# Nanobody variants against an MGS-like domain-containing protein

Our target was an MGS-like domain-containing protein from Bacteroidota: MKNIVVIAHDAKKPELVQFLQERLEWLQGVNLLATGRTAEYIESKGIPCKHLSPGRSGGYTQITEMIDRGEVDIVIFLRDHKVVQPHHEDIRKLLEACNVHNIPLATNYASAELLIIGLIRKEVAERFKQKPE

The starting nanobody, numbered sequentially along its chain, was: EVQLVESGGGLVQPGGSLTLSCAASGFSVGLYLMAWYRQAPGKKRELVAGIIMSSIIEYMDSVKGRFTISRDNAKNSVYLQMNSLRAEDTAVYYCARIILTKDPEQEEKHWGQGTLVTVSS

This is the structural model for those sequences.
Amino acid sequence: MKNIVVIAHDAKKPELVQFLQERLEWLQGVNLLATGRTAEYIESKGIPCKHLSPGRSGGYTQITEMIDRGEVDIVIFLRDHKVVQPHHEDIRKLLEACNVHNIPLATNYASAELLIIGLIRKEVAERFKQKPE
Amino acid sequence: EVQLVESGGGLVQPGGSLTLSCAASGFSVGLYLMAWYRQAPGKKRELVAGIIMSSIIEYMDSVKGRFTISRDNAKNSVYLQMNSLRAEDTAVYYCARIILTKDPEQEEKHWGQGTLVTVSS
């Protein structure tokens, strides 16, 4: 079961919800995790997820530690380029952890779309290599 | 109520062609992983072809290049075009909707009743 972490700056939260709503059937087969404010927004739109701490309250560090333990398979962080980043160092460490551990990372909608299509193709292909039933 | 009804099976000679159809009701085929399985006598049911979203299509190796899965969202139907048929393609073919779950071993599948394809020389 893949663990998918999603984060969005406030202005990108509606875009994140739209992305997830277009993929609800696929989401049934993954563990969706989100930072506190992102998680609250997603659930207010009918999408269940596991709540992590708010990013400003240690949520970014929590995700970094999960990545270091091999507990995260994909990170989608829809970033608003106009946001002043008071937690820049925590975010930098999270992004670097993705690089160190070779974790797929998307920081915009276009990249997230291509990444998830690739994941689904891989999962479907694996079913044809394993003889079921 | 989810229902899947297969049709188009029959007896054909080796090298022949058939088109299988799967009419779905109770859900939209365009929103799910739709698949064809087959079960030959005395064998386990095996995954033949699958289609999800607009462009993600896969086949088992032995049918690649001979079979084509497609769907028609307006008719809420899935098709399997089978060309260059061989004796080993003889099986009951099942249309399936696969609901991916958080635990792959607990994946839910909804099956049709099946349609028999016999390829005999």

Every structure and binding effect here was predicted by computer, and none was measured in a laboratory.

## The CDR3 loop

We began with Pro104→Ser/Glu107→Asp. With these changes in place, predicted binding was stronger than for the starting sequence. Pro104 had made no steady contact, whereas serine lay against the target's Arg127 and hydrogen-bonded to its Gln130. The shorter Asp107 kept the salt bridge to that arginine but no longer rested against it. Elsewhere, the binder's Arg71 gained a salt bridge to target Glu25, while binder Lys109 lost one to target Glu133. Neither change could take sole credit, and this variant became the parent sequence.

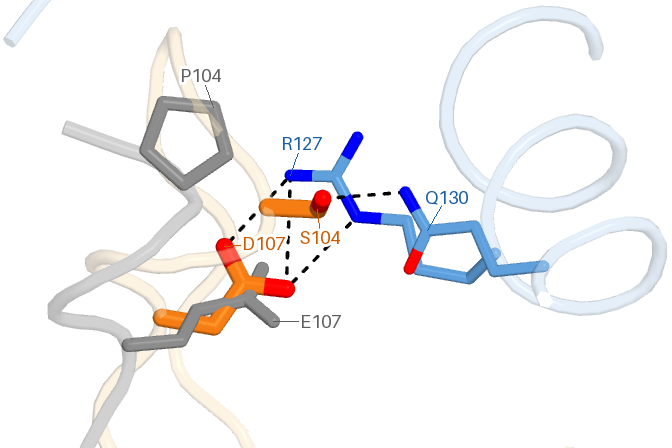
Pro104→Ser/Glu107→Asp near target Arg127 and Gln130, with the old binder laid onto the new pose, old side chains in gray, new ones in orange and target residues in blue. Only one of the repeated predictions is pictured each time, with dashes for its possible hydrogen bonds; the discussion ignores those that don't recur across predictions.

## Across the three binding loops

Next came Met53→Pro/Ser55→Ile in CDR2, and the call was that predicted binding fell sharply. Met53 had touched the target's Arg23 and Glu25 and made a backbone hydrogen bond to the latter, while Ser55 had only grazed target Arg121. The variant could not be placed reliably on the target. Proline lacks an amide hydrogen and restricts the backbone, so it may have disrupted that bond, although the isoleucine could also have contributed.

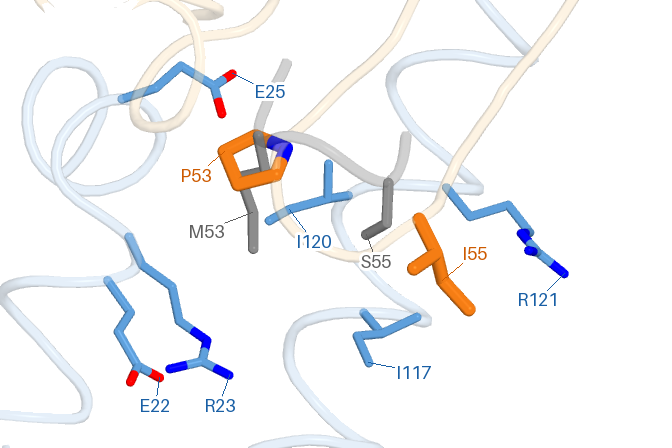
Met53→Pro/Ser55→Ile, with target Arg23, Glu25 and Arg121 among the residues drawn.

The binder bearing Gly50→Asp was predicted to engage the target far less tightly than the parent sequence did. This CDR2 glycine had sat just within reach of the target's Phe128, and with aspartate no dependable complex emerged. A likely reason was the cost of stripping water from a charged group beside a hydrophobic surface.

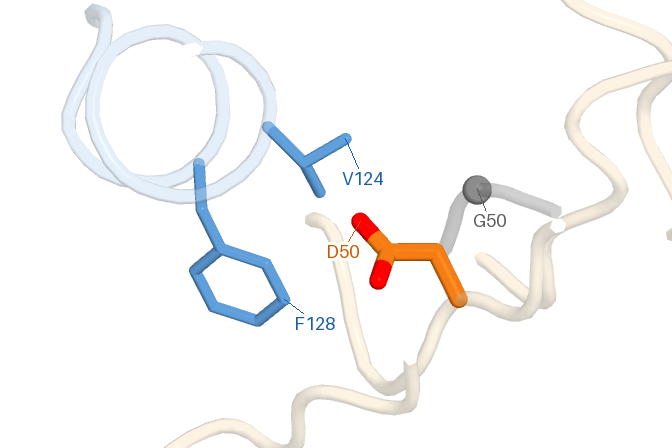
Gly50→Asp beside target Val124 and Phe128.

As for Tyr32→Glu in CDR1, the binder ended up binding much worse in the prediction. The tyrosine had leaned on target Gln28, and the variant gave no trustworthy structure to compare. Losing the ring may have mattered, as may adding a negative charge near the target's Glu25.

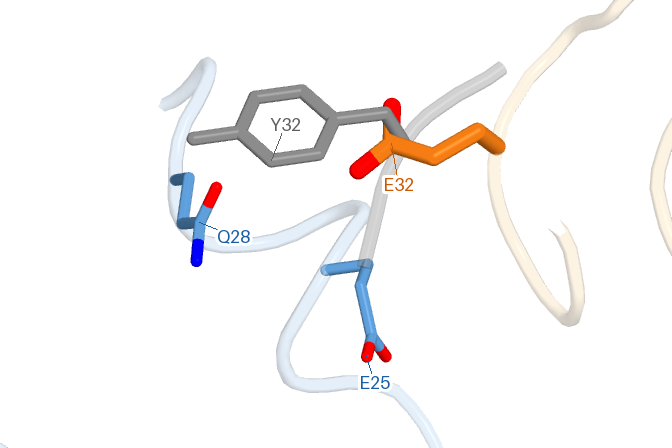
Tyr32→Glu with target Glu25 and Gln28.

Back in CDR3, with Ile99→Arg/Leu100→Phe/Asp107→Glu in place, computed binding was far weaker than for the parent sequence. Ile99 had contacted target Gln28, while Leu100 and Asp107 had both held target Arg127. Here too, the new binding arrangement was unresolved. Glutamate at 107 had formed the salt bridge in the starting binder, so suspicion fell more on the new charge at 99 or the ring at 100, though neither was tested alone.

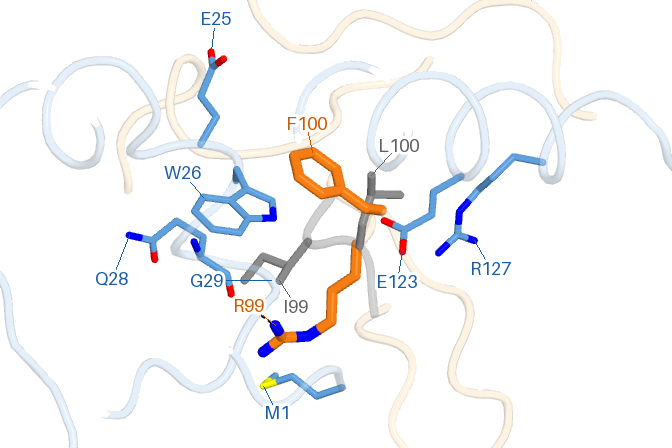
Ile99→Arg/Leu100→Phe among target residues including Trp26, Gln28, Glu123 and Arg127.

## CDR2, its neighbours and the target helices

The call for Gly50→Met/Met53→His/Ser104→Pro was that predicted binding went up. Where glycine had offered almost nothing, Met50 reached the target's Val124, Arg127 and Phe128, a helical surface that seemed well suited to a flexible, nonpolar side chain. His53 lost the backbone hydrogen bond and only skimmed target Glu22 and Glu25. The restored Pro104 lay against target Arg127 and Gln130, without serine's hydrogen bond.

Around them, binder Met60 met target Phe128, the backbone of binder Leu31 bonded to target Gln28, and binder Lys109 regained its salt bridge. This comparison alone could not separate the three changes, and all passed into the new parent sequence.

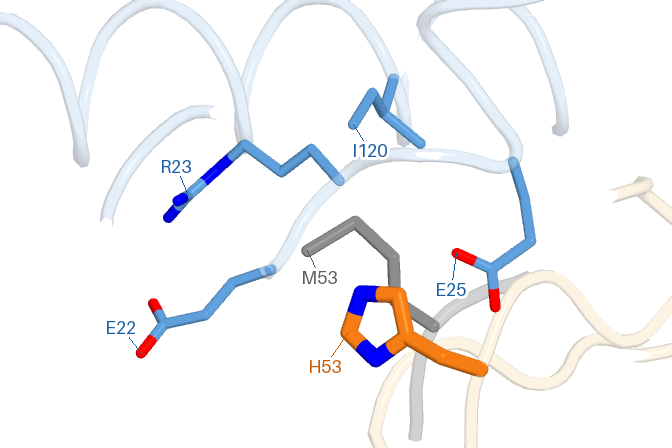
Met53→His with target Glu22, Arg23, Glu25 and Ile120.

The binder bearing Gly30→Ile/Ile52→Val was expected to engage the target about as tightly as the parent sequence did. Position 30, in CDR1, only brushed target Glu25 with either residue. Val52 kept isoleucine's contact with target Ile120 but lost the one with Glu25, which the binder's Leu33 picked up. A smaller hydrophobic residue thus seemed tolerable at 52, but the changes were not kept.

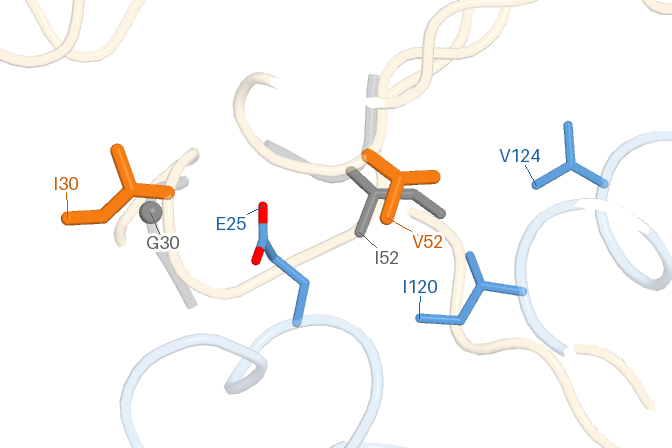
Gly30→Ile/Ile52→Val with target Glu25, Ile120 and Val124.

As for Met50→Trp/Ile56→Met/Thr101→Val, the modelled binder ended up binding worse. Trp50 still covered target Val124 and Phe128 but missed Arg127. Met56 stayed on target Ile120 while trading Ile117 for Arg121 along the same helix. Val101 preserved the hydrogen bond to target Arg127, which ran through the backbone. The rigid tryptophan may have fitted less well than methionine, but the blame could not be assigned to one change.

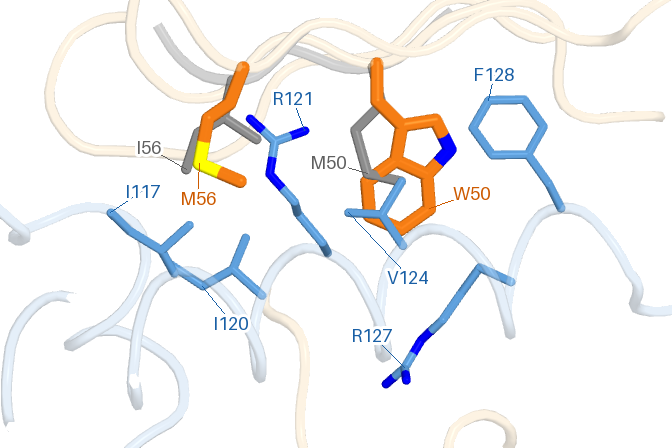
Met50→Trp/Ile56→Met along target Ile117, Ile120, Arg121, Val124, Arg127 and Phe128.

With Leu31→Ala/Ile52→Glu in place, predicted binding was weaker than for the parent sequence. Ala31 gave up leucine's contact with target Leu24 and its backbone bond to target Gln28. Glu52 still reached target Ile120, but it put a negative charge close to target Glu25, whose salt bridge to binder Arg71 disappeared. Both lost contact and charge repulsion were plausible causes.

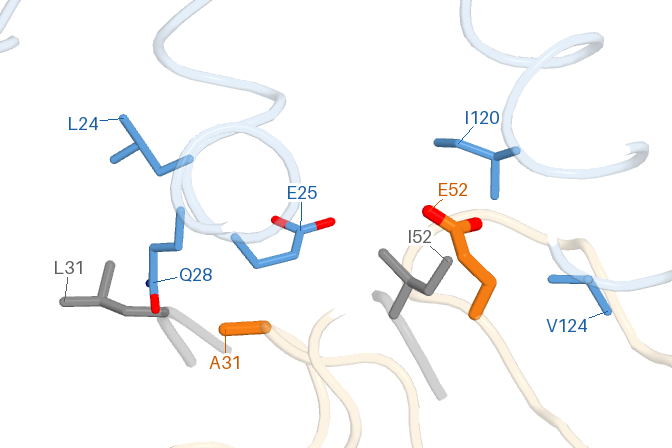
Leu31→Ala/Ile52→Glu near target Leu24, Glu25, Gln28 and Ile120.

For Leu33→Phe in CDR1, the call was that computed binding went down. Leucine had scarcely reached target Glu25, whereas the ring pressed against both Glu25 and its neighbour Trp26. But notice what happened nearby: the binder shifted, and its Leu31 and Tyr32 lost their hold on target Leu24 and Gln28. New contacts, including framework ones with target Glu133, apparently did not repay that loss.

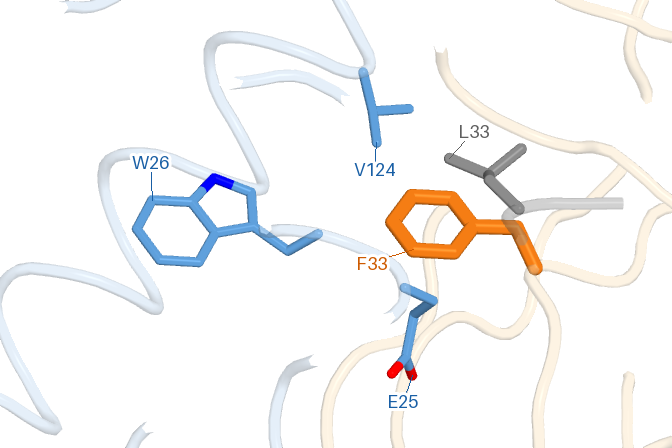
Leu33→Phe with target Glu25, Trp26 and Val124.

The binder bearing Met50→Gly was predicted to engage the target less tightly than the parent sequence did. Contact with target Val124, Arg127 and Phe128 dwindled to a faint touch on the phenylalanine. Binder Met60 also left that ring, and binder Leu31 lost its backbone bond. Because this reversal isolated position 50, it supported a contribution from the methionine itself.

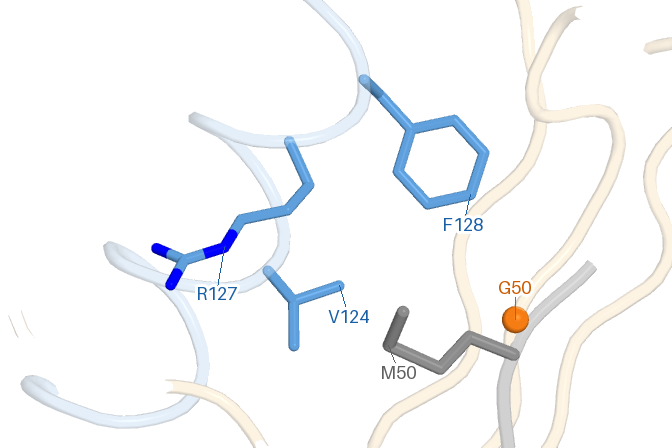
Met50→Gly opposite target Val124, Arg127 and Phe128.

As for His53→Leu, the binder ended up binding better in the prediction. Histidine had hovered at the edge of contact, while leucine settled against target Glu25 and recovered the backbone hydrogen bond once made by methionine. Binder Ile56 also regained target Arg121. A nonpolar, nonaromatic side chain may have helped position the backbone for that bond, provided it was not proline. This variant became the parent sequence.

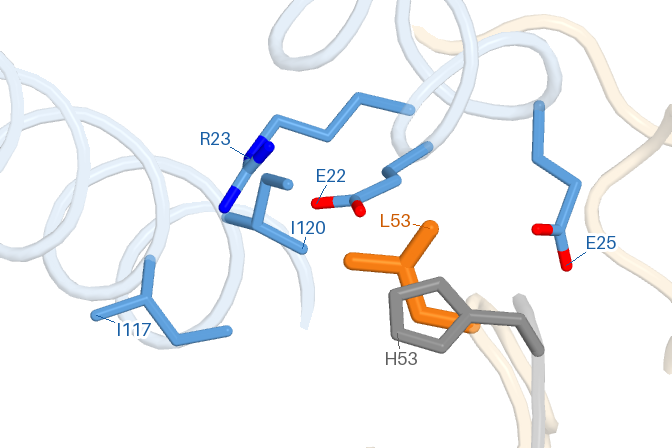
His53→Leu with target Glu22, Arg23, Glu25, Ile117 and Ile120.

## The CDR3 and CDR1 contacts

With Ile99→Pro/Lys102→Phe in place, modelled binding was weaker than for the parent sequence. Pro99 kept the contact with target Gln28. Lys102 had lain against the target's Met1 and Lys2 and formed a salt bridge with its Asp73. Phenylalanine gave up that bridge for a largely hydrophobic target patch including Trp26, Val30, Leu119 and Ile120. Meanwhile, the binder's Leu100 lost target Arg127, and its Ile52 and Ile56 lost contacts too. The new patch apparently did not offset these losses, though proline may also have strained the loop.

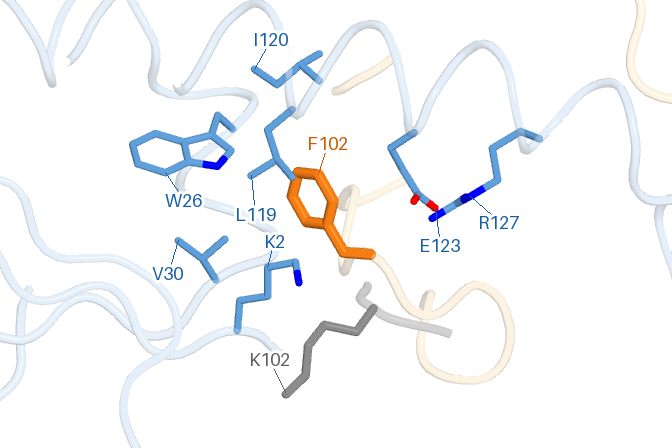
Lys102→Phe among target residues including Lys2, Trp26, Val30, Leu119 and Ile120.

Leu33→Phe then returned, now alongside Leu53, and the call was that predicted binding dropped. The ring reached target Glu25 and Trp26, where leucine had made only glancing contacts. Again the binder shifted, pulling its Leu31 off target Leu24 and its Tyr32 off target Gln28. Seeing this in two backgrounds strengthened the inference that position 33 had little room to spare.

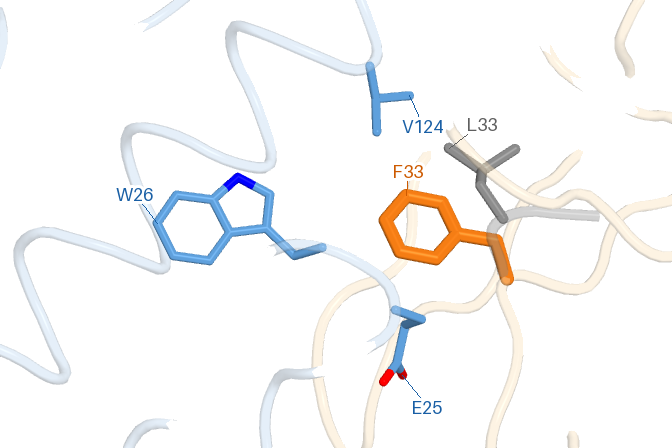
Leu33→Phe beside the target's Glu25, Trp26 and Val124.

The binder bearing Gly30→Tyr/Asp103→Gln was computed to engage the target about as tightly as the parent sequence did. Before and after, position 30 merely grazed target Glu25, and position 103 did the same with target Arg127. Both seemed too peripheral to matter much, and the parent sequence stayed as it was.

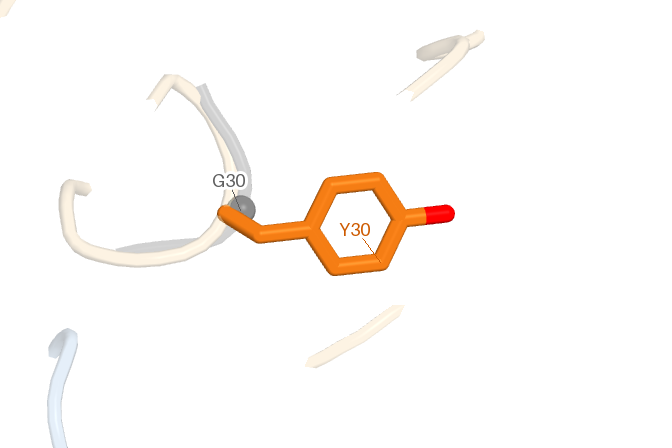
Gly30→Tyr, with no target residue close enough to be drawn.

## The whole interface

The best design overall was the one produced by His53→Leu: EVQLVESGGGLVQPGGSLTLSCAASGFSVGLYLMAWYRQAPGKKRELVAMIILSSIIEYMDSVKGRFTISRDNAKNSVYLQMNSLRAEDTAVYYCARIILTKDPEQDEKHWGQGTLVTVSS

It differed from the start by Gly50→Met/Met53→Leu/Glu107→Asp and was predicted to bind far better, with moderate confidence in the modelled interface.

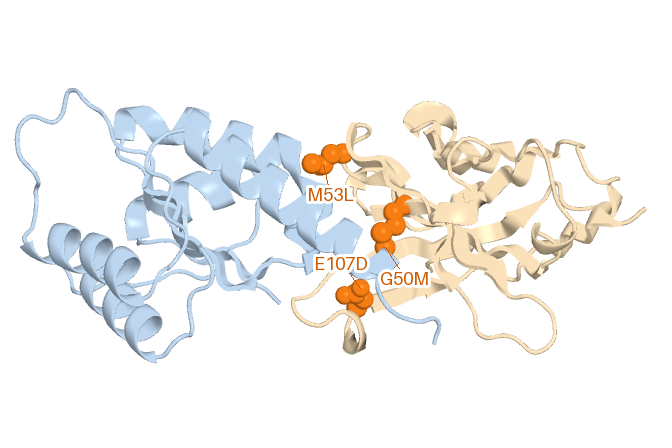
The final complex, with the target in pale blue, the binder in pale orange and the side chains that differ from the start as orange spheres.

So what did this target want from a binder? Along its helix from Ile117 to Phe128, the predictions favored hydrophobic binder side chains, most clearly methionine at 50, accompanied by Leu47, Ile52, Ile56 and Met60. At target Glu25, they favored leucine at binder position 53 with its backbone hydrogen bond, alongside a salt bridge from binder Arg71. The binder's Leu31, Tyr32 and Ile99 covered target Leu24 and Gln28.

In the favored CDR3, Leu100, Pro104, the backbone of Thr101 and an acidic residue at 107 surrounded target Arg127. Lysines at binder positions 102 and 109 paired with target Asp73 and Glu133, although none of these CDR3 residues was tested alone. Binder positions 30 and 103 appeared tolerant.

The predictions argued against aspartate or glycine at binder position 50, glutamate at 32 and phenylalanine at 33. Less certainly, because the changes came in groups, they disfavored tryptophan at 50, glutamate at 52, proline at 53, and replacing Ile99 or Lys102. Larger side chains were favored where they filled available space while leaving the neighbouring contacts largely in place.